The site on this NlpC/P60 domain-containing protein from Gammaproteobacteria posed a problem of mixed chemistry. A binder had to cover a largely nonpolar surface, spread over helices, strands and loops, while accommodating the acidic and basic side chains scattered through it. No experiments were involved, and all structures and binding effects were computational predictions.

Target sequence: MLFRALGLVGTPYRYGGNTPDSGFDCSGLIGYVYRDAAGIALPRSTRELISLRAPSVKREALQAGDLVFFATAGGGKVSHAGIYVGEGRFVHAPSSGGTVRLDSLSTAYWLKSYIDAKRVLSPDRLARTP

Starting minibinder, 79 residues: SKSFWKIFDETFEQFARDHPEVSKNQLKKIGEMGKYNGIFFYLKAGLRNEKLSEEELRQFIYGFMERVLNDPELRKYIQ

A model of the two together, with the target as the first chain:
């Protein structure tokens, strides 16, 4: 478990990658996390992910694990996605090269490009224990 | 109950106090590794509907950072 999780840190972005060994693109990271954590096979592309039959989540109701979607090329067409991790932050593999990283929904770039969020799993699977 | 971020910050501060021999540059790298691995541990537990106590999360993050110091396979990431 520790070595698998460690393999995600610093993993270079690779077009089409979806494993720690091959690197990630944004949908590949999401697919890896959901398969590893919950045994769920998610669609491979951001367009398919945003089209999932799952509830949309308002920004103020985001919970850890929710998928967040962005139109980074403009025009409202989804082109990027990540996983919300609480306190306005999300983890993703950026298409501009580099590694899996953490960013904030409140920065100008991500705020401007934000378009939707979806909850793939039930809220009680993501609930925090008191 | 405390947020992941509060727990991480407190854990990292304690780790730094416990390891004055570790350079600032190495500590920064260890902290980043602990943060991302903590996030994925936290997400995995949530997605599996597993209850994760604050103490379990602290122990995981702290233990991970200790292992980075002590495991030759992991130390290469803080060179």
């Amino acid at each position: 478990m520790l070595f698998r999780a460690l393999g995600l840190v610093g993993t270079p972005y690779r077009y089409g990658g979806n494993t720690p060994d091959s690197g990630f693109d944004c949908s590949g990271l999401i697919g890896y996390v959901y398969r590893d954590a919950a045994g769920i096979a998610l669609p491979r592309s951001t367009r398919e992910l945003i089209s999932l039959r799952a509830p949309s989540v308002k920004r103020e109701a985001l919970q850890a694990g929710d998928l967040v979607f962005f139109a980074t090329a403009g025009g409202g067409k989804v082109s990027h996605a990540g996983i919300y991790v609480g306190e306005g932050r999300f983890v993703h593999a950026p298409s501009s090269g580099g590694t899996v990283r953490l960013d904030s929904l409140s920065t100008a770039y991500w705020l401007k490009s934000y378009i939707d969020a979806k909850r793939v799993l039930s809220p009680d699977r993501l609930a925090r224990t008191p | 109950s405390k947020s992941f971020w509060k727990i991480f910050d407190e854990t990292f501060e304690q780790f730094a106090r416990d390891h004055p021999e570790v350079s600032k540059n190495q500590l920064k790298k260890i902290g980043e590794m602990g943060k991302y691995n903590g996030i994925f541990f936290y997400l995995k537990a949530g997605l599996r509907n597993e209850k994760l106590s604050e103490e379990e999360l602290r122990q995981f993050i702290y233990g991970f950072m200790e292992r980075v110091l002590n495991d030759p396979e992991l130390r290469k990431y803080i060179q």

Each mutant was made from the working design, the best-ranked sequence at that point, and compared with it. Residues belong to the binder unless identified as the target's.

## Mutant 1

In S3Q/L47F/D71I, the original S3 had hydrogen-bonded to target E87, L47 had rested against target Y34, A37 and L126, and D71 had no steady partner. Carrying these changes, the binder was predicted to attach far less firmly. It could not be placed reliably, so contacts did not reveal the cause.

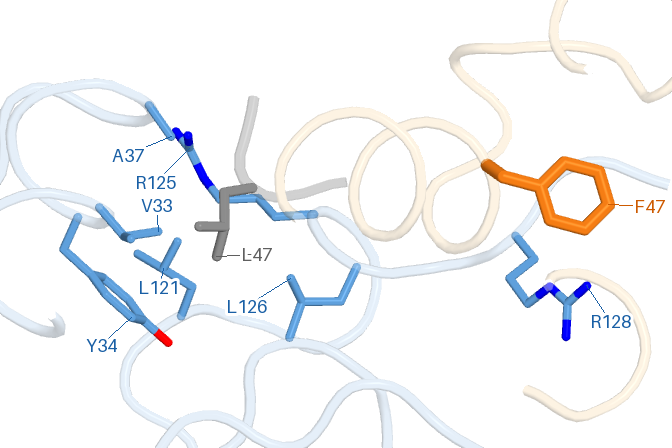
L47F laid onto the earlier pose, with the old side chain gray, the new one orange, and target residues, including Y34, A37 and L126, blue. Here and below, any dashes link polar atoms that lie close in one sampled model; the text follows the consensus of the predictions, so the two can differ.

## Mutant 2

N37L/N49G replaced N37, which lay against target A5 from helix 2, and loop residue N49, which grazed target D124. On this prediction, the pair would leave binding about the same, and it was not kept. L37 only brushed target L2, L6 and V9, and G49 target P123 and L126, suggesting that little useful surface was buried.

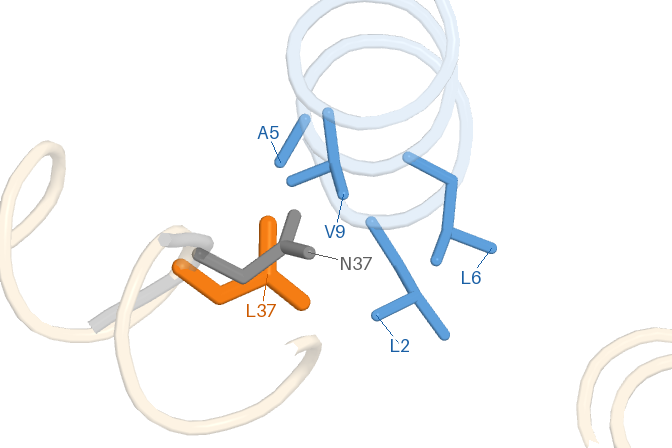
N37L beside target L2, A5, L6 and V9.

## Mutant 3

A45D/L74W altered A45, which had no steady target contact, and L74 in helix 4, which met target F3 and L6. It yielded a binder expected to grip far less firmly than the working design. No dependable complex emerged; either the new charge in helix 2 or the bulky indole may have interfered.

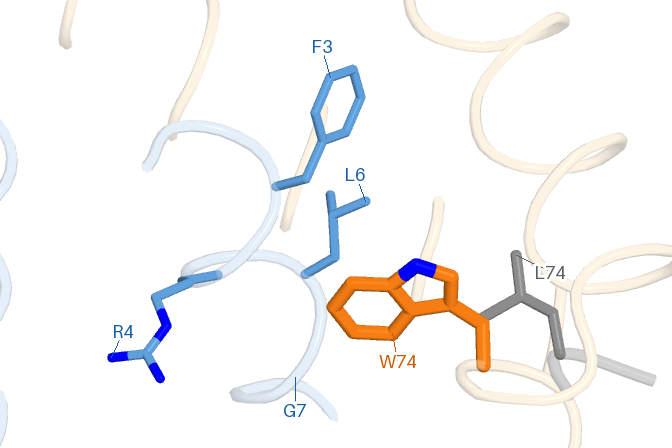
L74W near target F3, R4 and L6.

## Mutant 4

Before Y36M/K44R/N49G, Y36 had touched target V9, R101 and L102, hydrogen-bonding to the backbone of the last. K44 had met target M1 and A37 and formed a salt bridge with target D36, while N49 had grazed target D124. This form gripped more tightly in the prediction and became the working design.

M36 retained only target V9, R44 preserved the lysine's contacts, and G49 skimmed target L126. A flexible methionine may have let helix 2 settle better, but the contacts did not clearly explain the gain.

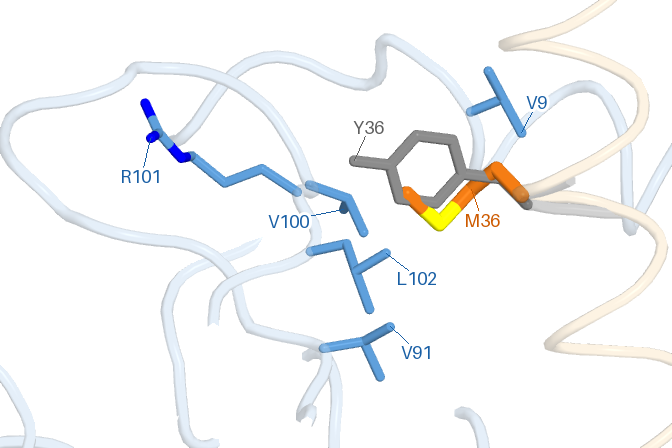
Y36M among target V9, V100, R101 and L102.

## Mutant 5

I39N/G49Y/R67L changed I39, which sat against target V85 and L102, G49, which skimmed target L126, and R67 in helix 3, which met target L2. Were the binder to take on these changes, the predicted result would be a large loss of binding. Its placement was uncertain, but burying an amide against nonpolar strand residues was a plausible cost.

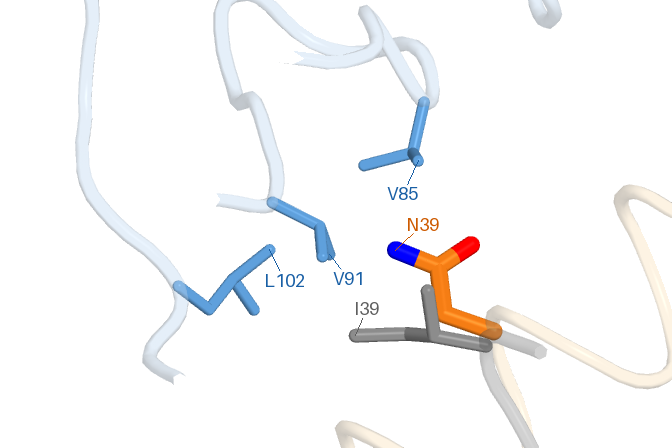
I39N facing target V85, V91 and L102.

## Mutant 6

K35F/N37F/R48V lay wholly in helix 2. K35 had brushed target L102, N37 had touched target A5 and hydrogen-bonded to the target L6 backbone, and R48 had bonded to the target A37 backbone. In this variant, computed recognition was far poorer. No reliable arrangement was found, perhaps because the replacement side chains could not make those hydrogen bonds.

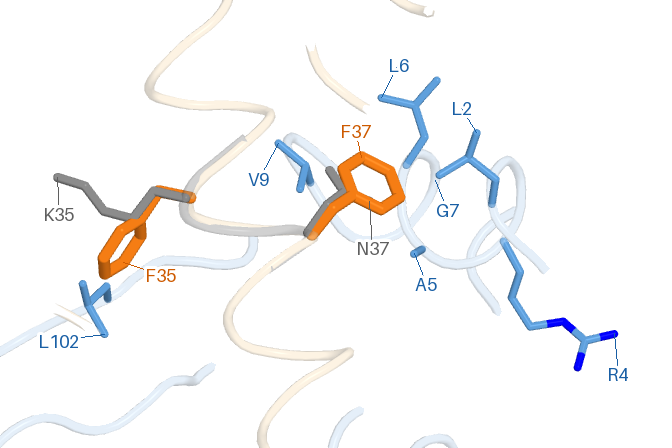
N37F and K35F laid onto the earlier pose, near target A5, L6, V9 and L102.

## Mutant 7

I39M/L47F/R48K replaced I39 at target V85 and L102, L47 at target Y34 and A37, and R48 at the target A37 backbone. With these changes, the binder was expected to attach far less firmly. Its contacts were unresolved. Because each change preserved chemical class, side-chain shape and reach probably mattered.

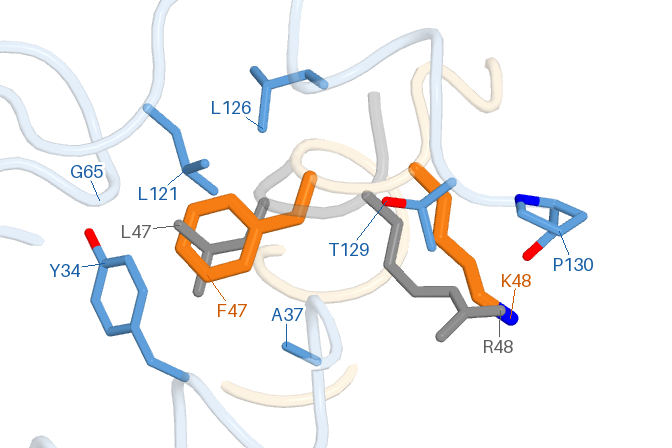
L47F and R48K near target Y34, A37 and L121.

## Mutant 8

In W5F/N37H/L74F, W5 of helix 1 had lain against target E87, R89 and L102, N37 had engaged target A5 and the L6 backbone, and L74 had met target F3. On this prediction, the changes would strengthen binding, and all were carried forward.

F5 added target V85, and F74 reached target F3 and L6. H37 hydrogen-bonded to the backbones of target A5 and L6 while touching both and target V9. Its imidazole plausibly suited a spot that mixed exposed backbone with nonpolar side chains, although no change was isolated.

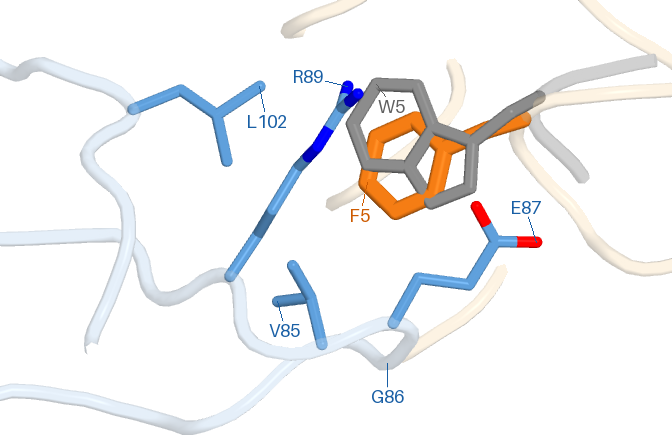
W5F against target V85, E87, R89 and L102.

## Mutant 9

M33N/M36V shortened M33, which touched target L6, and M36, which spanned target V9, V100 and R101. The pair yielded a binder predicted to hold far less firmly than the working design. N33 met target V9 instead, and V36 scarcely reached target V100, suggesting that the shorter side chains left nonpolar surface uncovered.

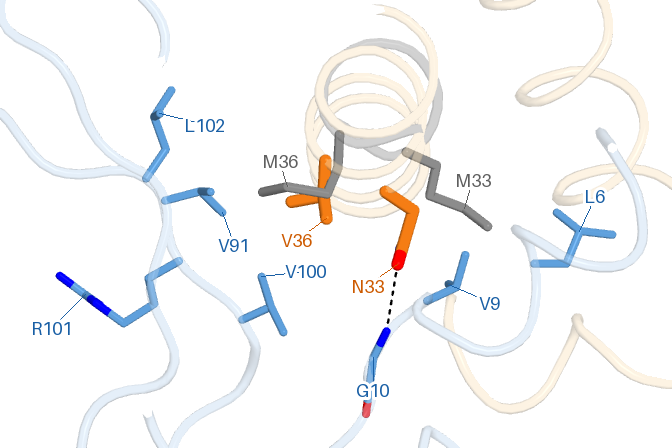
M36V and M33N near target L6, V9, V100 and R101.

## Mutant 10

H37L/R48M replaced side chains that hydrogen-bonded to the target backbone, H37 at target A5 and L6 and R48 at target D36 and A37. This form was computed to grip far less tightly. L37 touched target L2 and A5, and M48 target A37, but these nonpolar contacts apparently could not replace the lost bonds.

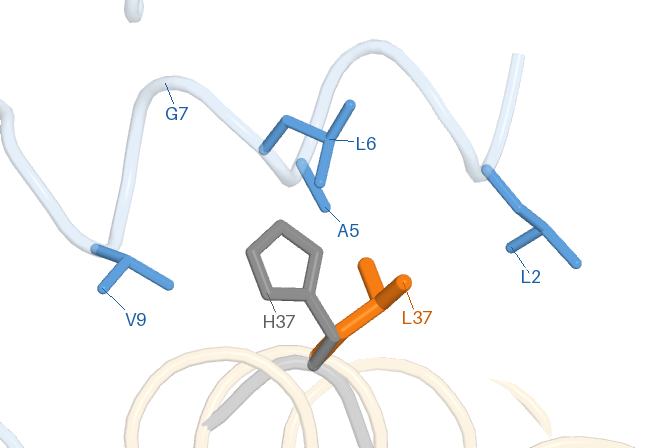
H37L beside target L2, A5, L6 and V9.

## Mutant 11

Before F40I/Y42A/L47M, F40 had nestled among target L8, L29, V33, V91 and V100, Y42 had grazed target A64 and V85, and L47 had met target Y34, A37 and L121. Were the binder to adopt this set, a large loss of binding would be expected.

The binder shifted, leaving I40 against target Y13 and A42 without a steady partner, although M47 added target V33. Vacating the phenylalanine's hydrophobic pocket seemed the likeliest cause.

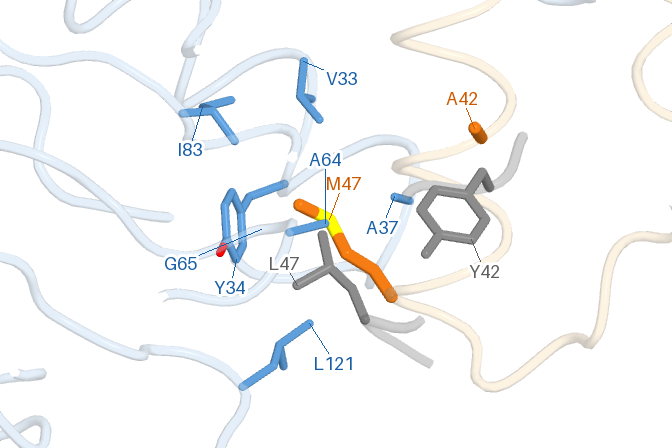
L47M and Y42A near target V33, Y34, A37 and A64.

## Mutant 12

L47G/F60I/E73P changed L47 at target Y34, A37 and L121, F60 at target L2, and E73 at target F3. Predicted recognition was far poorer in this variant. No trustworthy complex was obtained. Glycine removed a hydrophobic side chain, and both it and proline could have destabilized their helices.

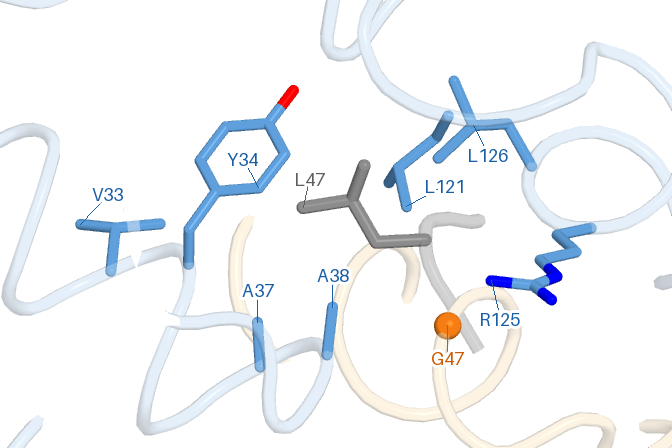
L47G facing target Y34, A37 and L121.

## Mutant 13

In I39S/L43K/R67E, I39 had covered target V85, V91 and L102, L43 had covered target A64, I83 and V85, and R67 had brushed target L2 and F3. Carrying these changes, the binder was predicted to attach far less firmly. Its position remained undefined, but the nonpolar strand surface probably offered little compensation for stripping water from serine and lysine.

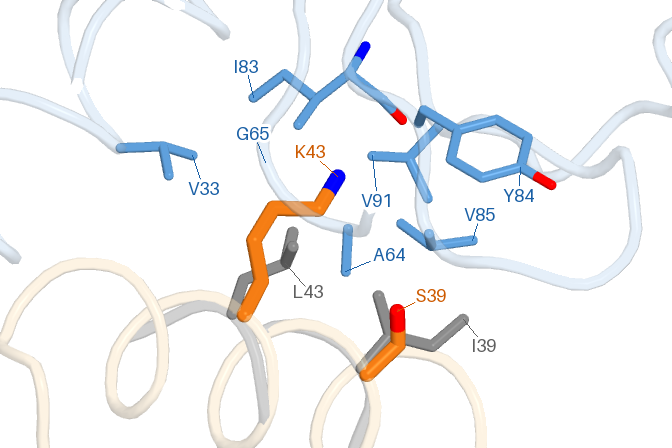
L43K and I39S laid onto the earlier pose, near target A64, I83, V85 and V91.

## Mutant 14

M33I/L43N/R48Y replaced M33 at target L6, L43 at target A64, I83 and V85, and R48 at the backbone of target D36 and A37. On this prediction, binding would be far weaker. New contacts could not be assigned; a polar residue at 43 and the loss of arginine's hydrogen bonds were both plausible causes.

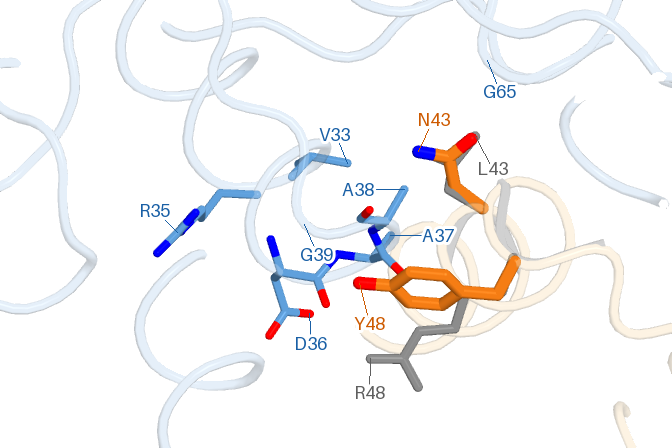
L43N and R48Y laid onto the earlier pose, near target V33, D36, A37 and G65.

## Mutant 15

M33Y/Y42L exchanged M33, which lay against target L6, and Y42, which lightly touched target A64 and V85. It yielded a binder expected to grip less firmly than the working design. Y33 met target V9, L42 had no steady contact, and F5, I39 and L43 each lost a partner, although L43 gained target V33. The changes may have disturbed the neighboring fit.

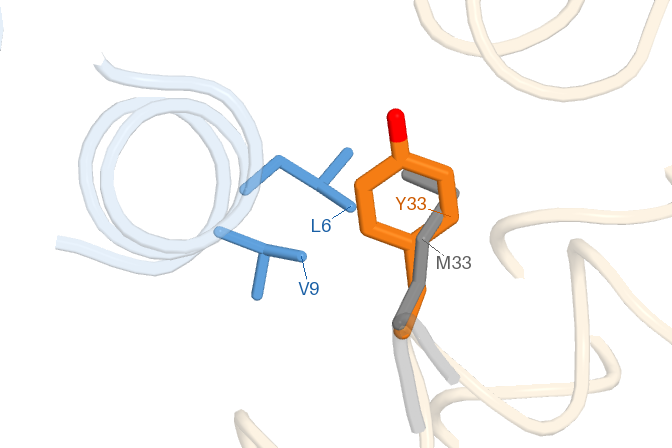
M33Y beside target L6 and V9.

## Mutant 16

Before S3H/F5R/L43F, S3 had hydrogen-bonded to target E87, F5 had met target V85, E87, R89 and L102, and L43 had met target A64, I83 and V85. This form gripped far less tightly in the prediction. Its orientation was unresolved, leaving repulsion between R5 and target R89, or crowding by F43, as possibilities.

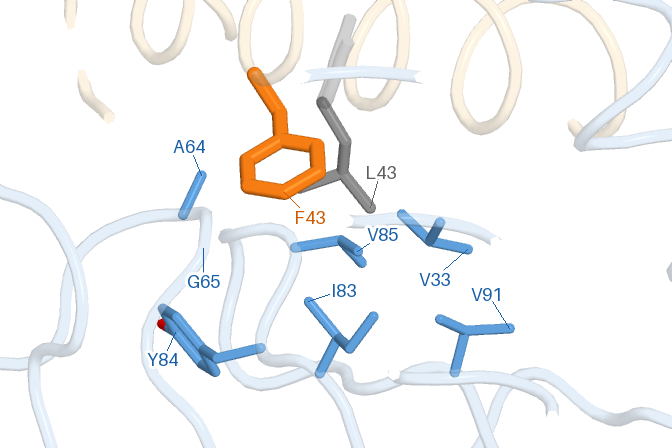
L43F among target V33, A64, I83 and V85.

## Mutant 17

F5W/E13K/H37L altered F5 at target V85, E87, R89 and L102, E13, which lacked a steady partner, and H37 at target A5, L6 and V9. Were the binder to take on these changes, the computed result would be a loss of binding.

In a shifted complex, W5 added hydrogen bonds to the backbone of target V85 and G86, K13 stayed unengaged, and L37 touched target L6 and V9. As in mutant 10, losing the histidine's hydrogen bonds may have contributed.

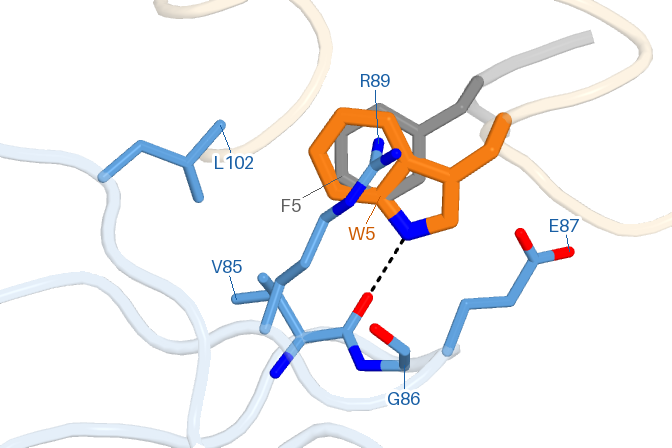
F5W near target V85, G86, E87 and R89.

## Mutant 18

R48M/F60M/F74H replaced R48 at the backbone of target D36 and A37, F60 at target L2, and F74 at target F3 and L6. In this variant, predicted recognition was poorer. The binder moved, with M48 touching target F3 and A37 and neither M60 nor H74 holding a steady contact. Lost hydrogen bonding and reduced cover of the target's first helix could each have mattered.

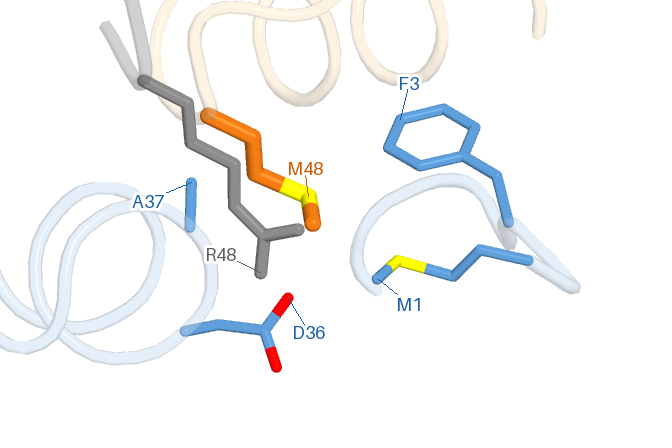
R48M near target M1, F3, D36 and A37.

## Mutant 19

G46V/F74L changed G46 in helix 2, which grazed target L126, and F74, which rested on target F3 and L6. Carrying this pair, the binder was predicted to attach more firmly, and both changes were kept.

V46 and the nearby Y42 now lay against target A64, whereas L74 only brushed target L6. The added nonpolar contact offered the simplest explanation, although valine was not tested alone.

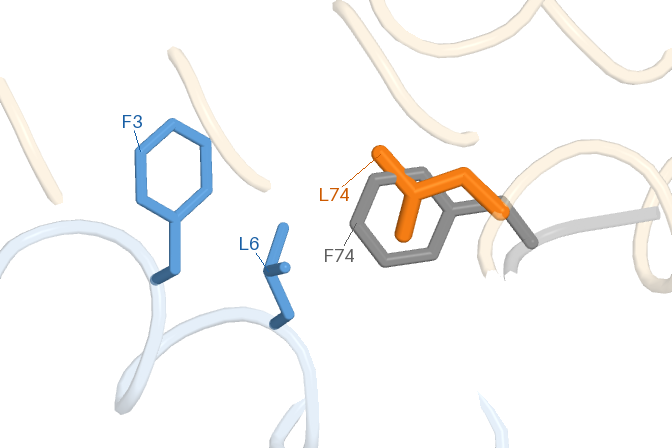
F74L beside target F3 and L6.

## Final design and site preferences

Mutant 19 was the best design overall, with predicted binding far better than that of the start and a confidently modelled interface. It carried W5F/Y36M/N37H/K44R/G46V/N49G, position 74 having returned to leucine.

Final sequence: SKSFFKIFDETFEQFARDHPEVSKNQLKKIGEMGKMHGIFFYLRAVLRGEKLSEEELRQFIYGFMERVLNDPELRKYIQ

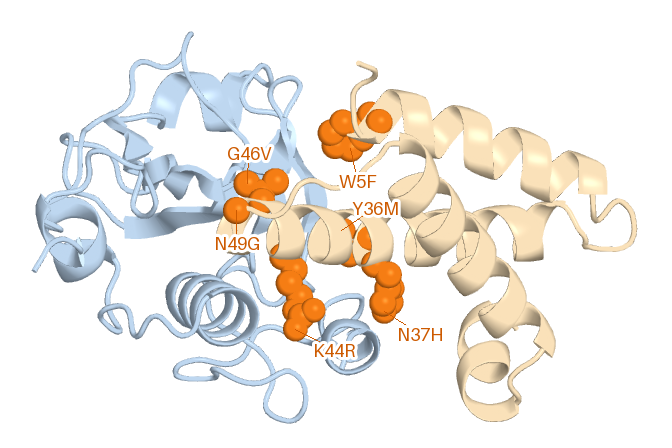
The whole final complex, with the target pale blue, the binder pale orange, and side chains that differ from the start as orange spheres.

The predictions favored a hydrophobic face on helix 2 as the core of the interface, although the grouping of changes made each positional preference an inference. F40 supplied an aromatic ring for the pocket lined by target L8, L29, V33, V91 and V100. Aliphatic I39 and L43 covered the strands around target V85, L47 met target Y34 and A37, and Y42 and V46 covered target A64. Long, flexible methionines were preferred at 33 and 36, and phenylalanine at 5 extended the interface from helix 1.

Around this core, the favored designs held polar groups with specific partners: H37 and R48 for the target backbone, S3 for target E87, and a positive charge at 44 for target D36. The predictions disfavored sets of changes that put polar or charged residues at 39 or 43, removed the ring at 5 or 40, replaced L47, shortened the methionines, or gave up the backbone hydrogen bonds of H37 and R48.